Mutations in a helical minibinder against an aphid kinase domain protein

The binder covered a surface formed mostly by loops of the target, a phosphoribulokinase/uridine kinase domain-containing protein from Aphidomorpha. Aromatic side chains and prolines lay there alongside charged residues. All structures and outcomes were computed by prediction, and none was measured experimentally.

Target sequence: MAKQLVIVIAGVTCGGKTTIANRLTNTFNDISILHQDDFYYTKYEDHLESIPELNYHAWDKISAYDMNKMMTAIDSQTSNILVLEGILLLDDIRILNLADLMFFTVLDKQICWDRRVARTYLPPEPPGYFEKYAWPEYERHLEMIKKKKTDVIFLNGSDSIDFNTSVVVNHIKQLVLNLK

Starting binder sequence: GYTPDEIDEMFKDVKRHYYVLKDGSPEDRQMLLEALRKFLEILKSHGDEYPKIVEKIEKMIEEVESQ

In silico complex, binder last:
């Protein structure tokens, strides 16, 4: 059987990852997408760390996700191209070892914050959560990637979705050509 | 109105909050209900374009209200 290609799109919240991933289906026919956000634990109090000073939980830590369940879902996919999308995918060594291409979206802190607060259809986050927990966790993830010298392609989340999608599409096409 | 891509992103955001907040405090569940109802209004402003998402949101609201 032909080798399945695994494409990872990780990085900053509100950086366009989900939209980029979904648009790949416009170009590639035999493609599946798995979203890390579909794999939160259902019994969050057993797994999601408490932030007592905010009466809140650490949603943006890798421990919030049932990564074993995600790995099982990954193993069940039979498409030629499999896209994995999520903010903390590259914290899991199994994902790092599996990936054939890795993209990481970045944003300036203020732009990320502005997009995050524009989501008025969500429950408001307690004051200080972004500054003290969400943004530092993204920074930790980014710094880890930079130090590991992985072959990650950085995408500027301030660039248009069309431009960033074209970058991802072109890299996937080149990878496919190199395997022929 | 919103594009289909924007609706898909909103749905994923709302679904994440549902899974985390549905078993939380009464305050958590009330905030969740407000978010679900806001998103349902957005969906219905698009007429009948998103019937499967509407059904899922309505089921989420029913589940939270039954607690």
């Amino acid at each position: 059987m032909a080798k399945q290609l695994v494409i990872v799109i990780a990085g900053v919240t509100c950086g366009g990852k989900t939209t980029i991933a979904n648009r790949l289906t416009n170009t590639f026919n035999d493609i599946s997408i798995l979203h890390q956000d579909d794999f939160y634990y259902t019994k969050y109090e057993d797994h999601l760390e408490s932030i007592p000073e905010l009466n809140y939980h650490a949603w943006d830590k890798i421990s919030a996700y049932d990564m074993n369940k995600m790995m099982t879902a990954i193993d069940s996919q039979t498409s030629n191209i499999l896209v994995l999308e999520g903010i903390l995918l590259l914290d899991d060594i199994r994902i790092l070892n599996l990936a054939d291409l890795m993209f990481f979206t970045v944003l300036d802190k203020q732009i990320c914050w502005d997009r995050r607060v524009a989501r008025t259809y969500l429950p408001p986050e307690p004051p200080g959560y972004f500054e003290k927990y969400a943004w530092p966790e993204y920074e930790r993830h980014l710094e880890m990637i930079k130090k590991k010298k992985t072959d990650v392609i950085f995408l500027n989340g301030s660039d248009s979705i069309d431009f960033n999608t074209s970058v991802v599409v072109n890299h996937i096409k080149q990878l496919v050509l190199n395997l022929k | 109105g919103y594009t289909p891509d924007e609706i898909d992103e909103m749905f994923k955001d709302v679904k994440r909050h549902y899974y985390v907040l549905k078993d939380g405090s009464p305050e958590d569940r009330q905030m969740l209900l407000e978010a679900l109802r806001k998103f349902l209004e957005i969906l219905k402003s698009h007429g009948d374009e998103y019937p499967k998402i509407v059904e899922k949101i309505e089921k989420m609201i029913e589940e939270v209200e039954s607690q």

Each candidate carried mutations in the binder and was compared with the working design, the best up to that point.

E9D ranked about level with the starting design and was not kept. Glu9, in the binder's first helix, had touched target Thr18 and hydrogen-bonded to Thr19. The shorter aspartate met target Cys14 in a shifted pose, while binder Asp8 took over the threonine contacts, perhaps compensating.

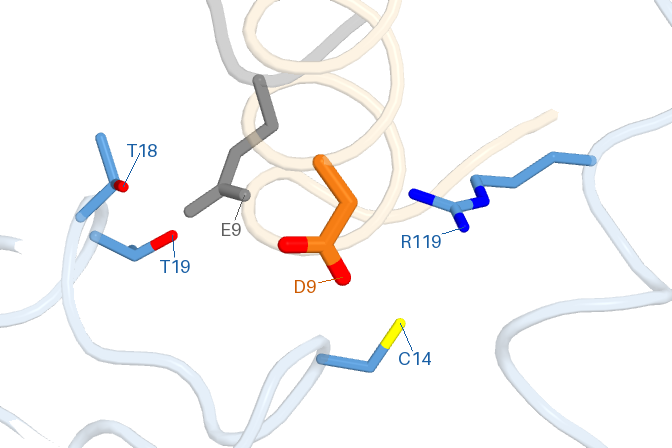
E9D near target Cys14, Thr18, Thr19 and Arg119, with the old side chain gray, the new one orange and target residues blue. These views use one predicted model apiece and draw its polar contacts as dashes; the text counts only contacts that most of the models share.

K38T was predicted to stabilize the complex and became the working design. Lys38, in the second helix, had contacted target Tyr121 and hydrogen-bonded to the Thr120 backbone. Threonine instead rested against target Leu122, and the binder shifted away from target Thr19 and Arg23 toward Arg119 and Thr120. A compact side chain may have let it settle against this loop.

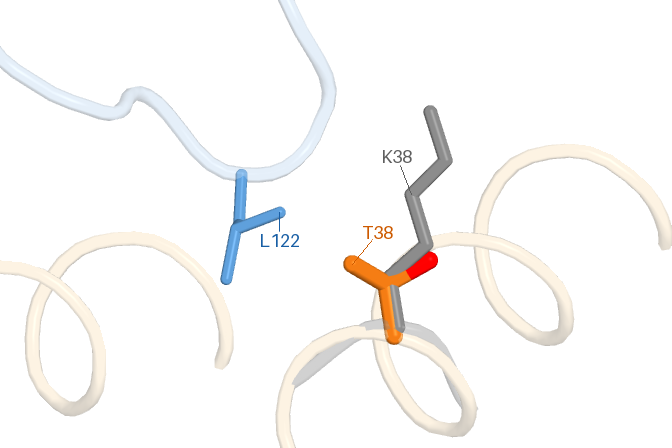
K38T beside target Leu122, with the old binder superposed on the new pose.

A35Y ranked lower. Ala35, in the second helix, had fitted against target Leu122 and Pro123, whereas tyrosine reached only Pro123. Binder His17, Met31 and Thr38 also lost contacts, and despite gains elsewhere the ring seemed too bulky for this site.

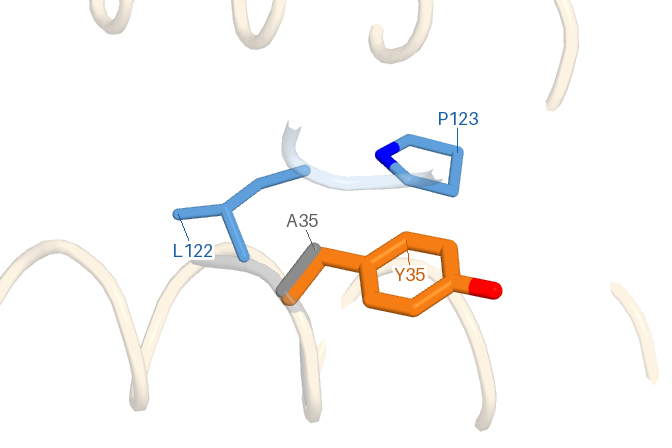
A35Y with target Leu122 and Pro123, the old binder superposed on the new pose.

K12Y/V14E/H17F/D28N ranked far lower, and the binder could not be placed reliably. In the first helix, Val14 had touched target Leu122, and His17 had lain among target Tyr56, Trp59 and Pro123; binder Lys12 and Asp28 were peripheral. A charge beside the leucine was plausibly costly, but no mutation was isolated.

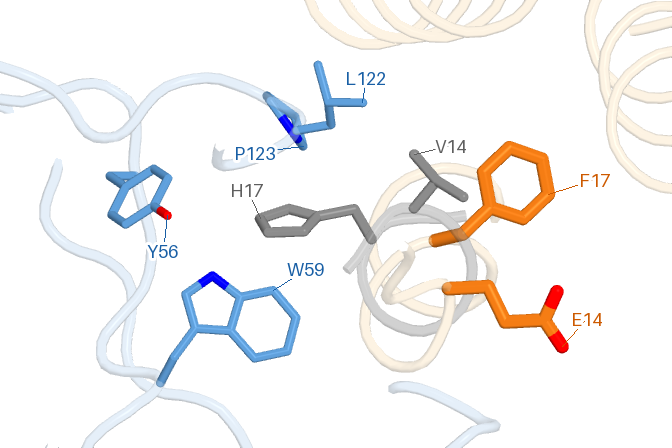
H17F and V14E superposed on the earlier pose, near target Tyr56, Trp59, Leu122 and Pro123.

R16A was predicted to destabilize the complex. Arg16, in the first helix, had lain against target Tyr40 and Trp59 and hydrogen-bonded to Tyr40. Alanine kept only a nonpolar contact with Tyr40, and new contacts elsewhere with target Tyr44 apparently did not replace the long side chain.

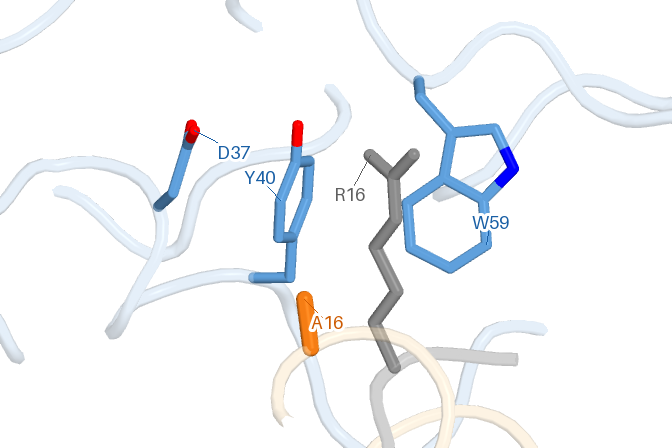
R16A with target Asp37, Tyr40 and Trp59.

E9K/D13E/L21Y/A35L fell far down the ranking, with no dependable binding geometry. Binder Glu9 and Asp13 had both formed salt bridges with target Arg119, while binder Leu21 had no steady partner. Lysine might have repelled the arginine, and leucine might have crowded the Ala35 site, but these effects could not be separated.

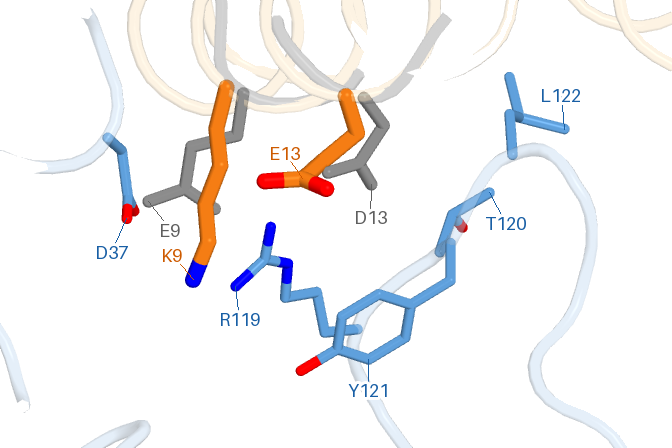
E9K and D13E superposed on the earlier pose, near target Asp37, Arg119, Thr120, Tyr121 and Leu122.

E9F ranked higher and joined K38T in the working design. Phenylalanine gave up the salt bridge to target Arg119 but lay against both that residue and Tyr121. The pose shifted, bringing binder Asp13 to the target's Leu122 backbone and binder Val20 to target His57. An aromatic face, which can stack with arginine and tyrosine, seemed to suit this spot better than a charge.

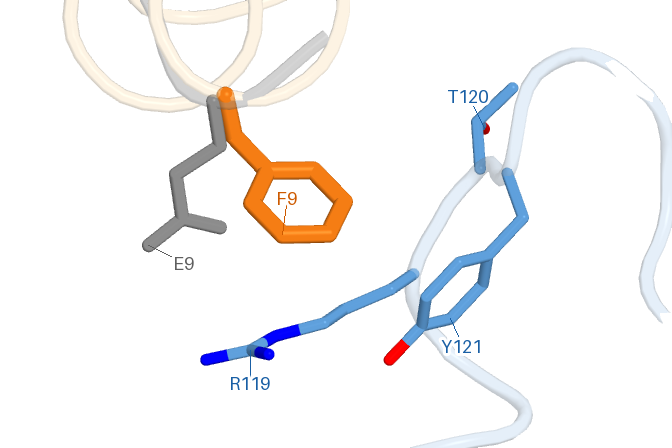
E9F with target Arg119, Thr120 and Tyr121.

M10N was predicted to destabilize the complex greatly. Met10, in the first helix, had covered target Thr120 and Leu122, and with asparagine the binder's position became uncertain. With the neighboring residues unchanged, a short amide probably could not replace that nonpolar contact.

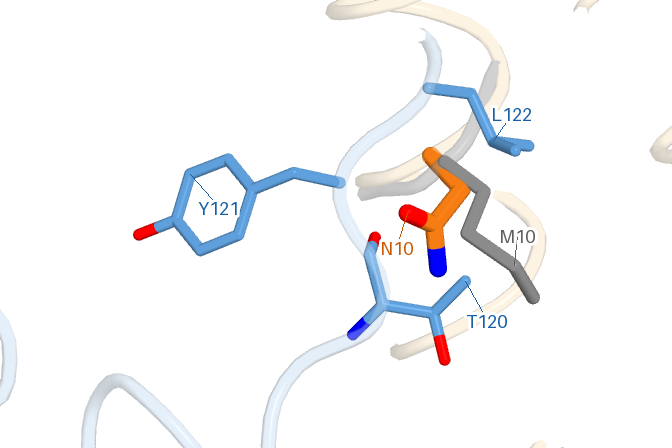
M10N superposed on the earlier pose, near target Thr120, Tyr121 and Leu122.

D13N/V20T/L21M/A35T also ranked far lower. Binder Asn13 preserved the aspartate's contacts, and binder Met21 reached target His57 and Trp59. However, Val20 in the first helix had touched target Tyr44, Leu48, His57 and Trp59, and threonine retained only Trp59. Binder Thr35 lost target Pro123. Reduced nonpolar contact was a likely cause, though no single mutation could be blamed.

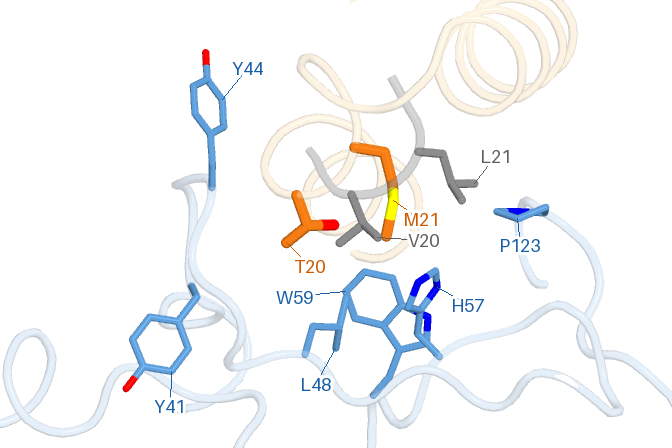
V20T and L21M with target Tyr41, Tyr44, Leu48, His57, Trp59 and Pro123.

D13R ranked far below the working design and gave no trustworthy placement. Asp13, in the first helix, had touched target Tyr121 and hydrogen-bonded to the Leu122 backbone. The much longer arginine may not have fitted among the binder side chains then surrounding it.

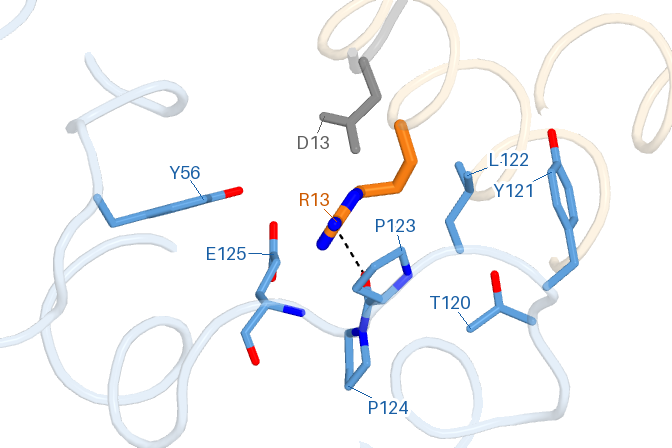
D13R with target Tyr56 and the loop from Thr120 to Glu125.

For F9Y/K12N/R16K/F39Y, the prediction was a strongly destabilized complex with no well-defined arrangement. The mutations removed binder Lys12's salt bridge to target Asp38 and shortened the side chain facing target Tyr40. They also added hydroxyls to binder Phe9 and Phe39, the latter a second-helix contact with target Leu122. Their separate costs remained unknown.

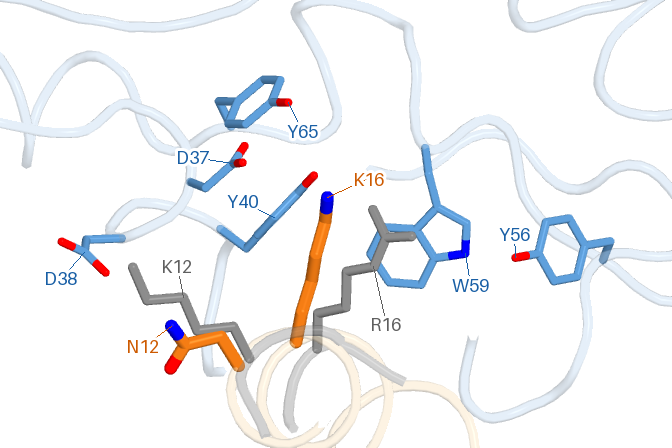
R16K and K12N superposed on the earlier pose, near target Asp37, Asp38, Tyr40, Tyr56, Trp59 and Tyr65.

F9N/M10L/R16P/T38V ranked far lower, again without a reliable placement. It removed the ring facing target Arg119 and Tyr121 and altered binder residues that had touched target Leu122. Proline, which lacks a backbone amide hydrogen, may also have disrupted the first helix.

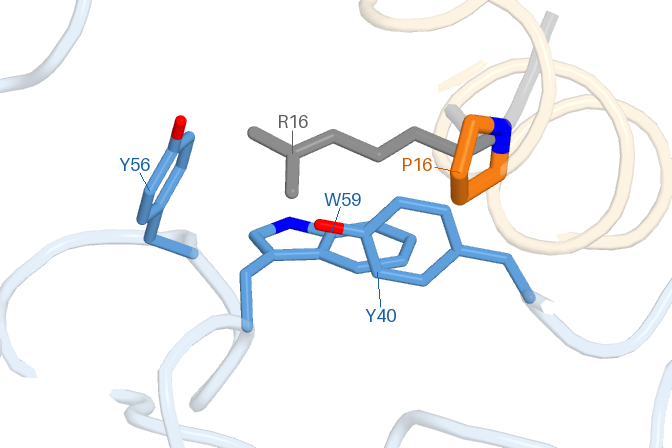
R16P superposed on the earlier pose, near target Tyr40, Tyr56 and Trp59.

Y2M was predicted to destabilize the complex severely, leaving the binder's position unresolved. Tyr2, in the binder's N-terminal loop, had only grazed target Thr120, so the contacts did not explain an effect this large.

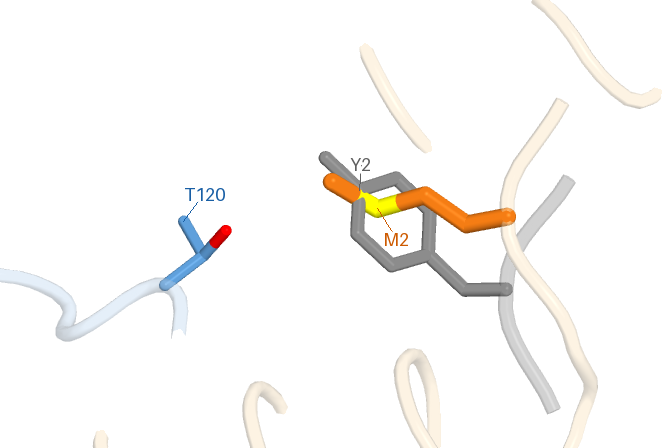
Y2M beside target Thr120.

K12R left the ranking essentially unchanged and was not carried forward. Arginine kept the first helix's salt bridge to target Asp38 and added contacts with target His35 and Asp37. The positive charge seemed to matter more than the extra reach.

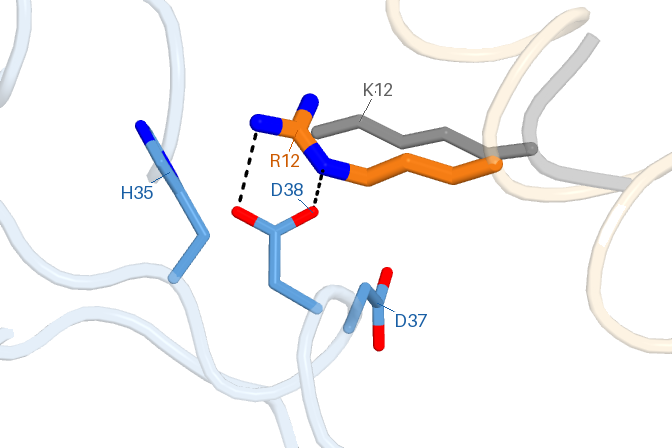
K12R with target His35, Asp37 and Asp38.

R16A, now in the K38T/E9F background, ranked lower. Alanine touched both target Tyr40 and Trp59 but lost the hydrogen bond to Tyr40, and binder His17 lost target Tyr56 while gaining a hydrogen bond to Trp59. A methyl group presumably covered these rings less well than arginine.

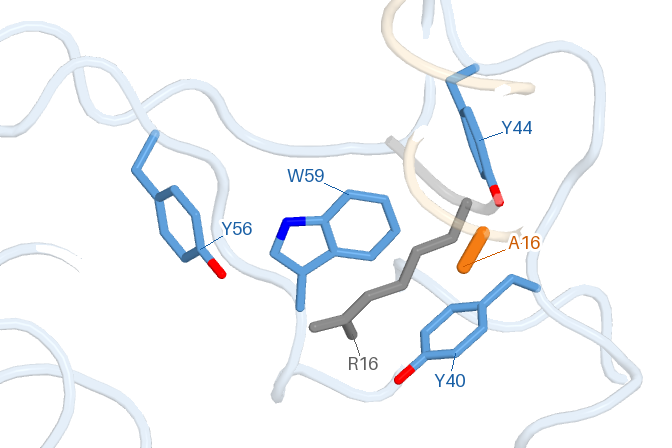
R16A with target Tyr40, Tyr44, Tyr56 and Trp59.

K12E brought a large predicted destabilization. The salt bridge to target Asp38 disappeared, and glutamate hydrogen-bonded to target Thr13 in a shifted pose that separated binder His17 from target Tyr56 and binder Val20 from target His57. Repulsion by the target's Asp37 and Asp38 was the likely reason.

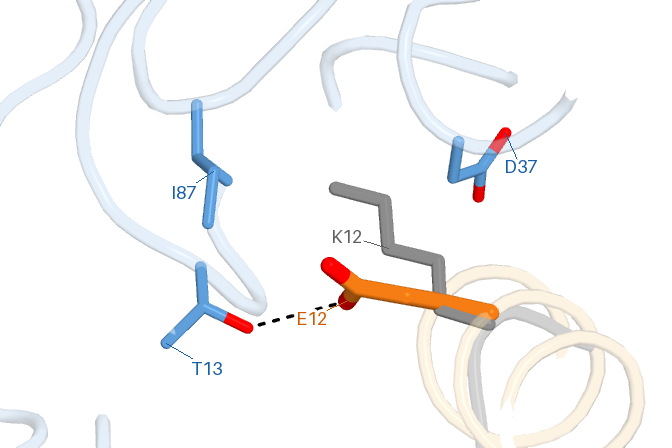
K12E with target Thr13, Asp37 and Ile87, the old binder superposed on the new pose.

M10N/D13R/M31V/F39L ranked higher and became the working design. Binder Asn10 replaced methionine's purely nonpolar contacts with hydrogen bonds to the target backbone at Thr120 and Leu122. Binder Arg13 lay along target Tyr121 and Leu122, hydrogen-bonding to Tyr56 and the Pro123 backbone. In the second helix, Val31 drew back from target Pro123, and Leu39 still touched target Leu122. Binder Tyr2 gained a hydrogen bond to target Thr120, while binder Arg16 lost its bond to target Tyr40.

M10N and D13R had each ranked far lower alone, so their effects depended on context. The smaller side chains at binder positions 10, 31 and 39 may have made room for the arginine, but no variant isolated this.

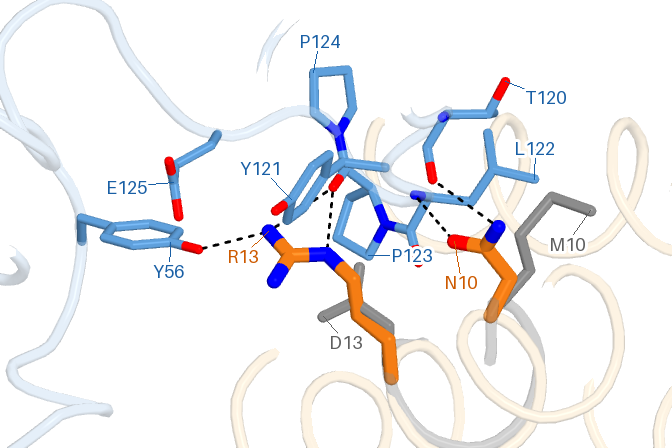
D13R and M10N with target Tyr56 and the loop from Thr120 to Glu125.

The best design overall thus carried E9F/M10N/D13R/M31V/T38 from K38T/F39L. It ranked far above the start, and its interface was predicted with confidence.

Final binder sequence: GYTPDEIDFNFKRVKRHYYVLKDGSPEDRQVLLEALRTLLEILKSHGDEYPKIVEKIEKMIEEVESQ

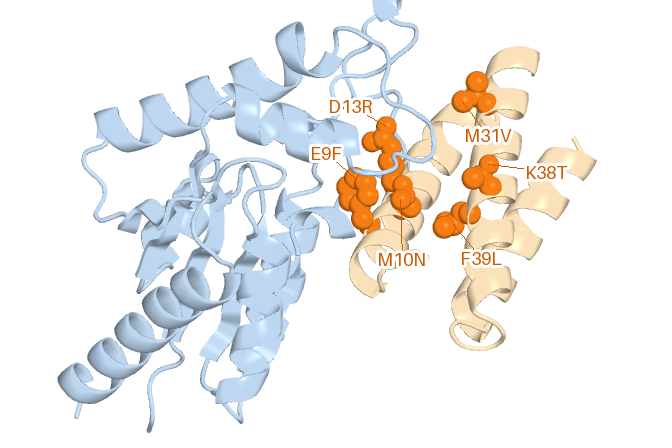
The whole final complex, with the target pale blue, the binder pale orange and the side chains that differ from the start as orange spheres.

The predictions favored a binder that gripped the target loop from Arg119 to Pro123. This took an aromatic ring at binder position 9 against target Arg119 and Tyr121, and binder Val14, Leu39 and the compact Ala35 and Thr38 around target Leu122. Binder Asn10 and Arg13 supplied hydrogen bonds to the loop's backbone, but were favored only when introduced together with Val31 and Leu39. Beside the loop, the target's aromatic patch of Tyr40, Tyr44, Tyr56 and Trp59 was covered by the binder's long Arg16, its His17 ring and its nonpolar Val20. Target Asp38 called for lysine or arginine at binder position 12.

The predictions disfavored a negative charge at binder position 12, alanine at 16, a bulky ring at 35, methionine in place of Tyr2, and either M10N or D13R on its own.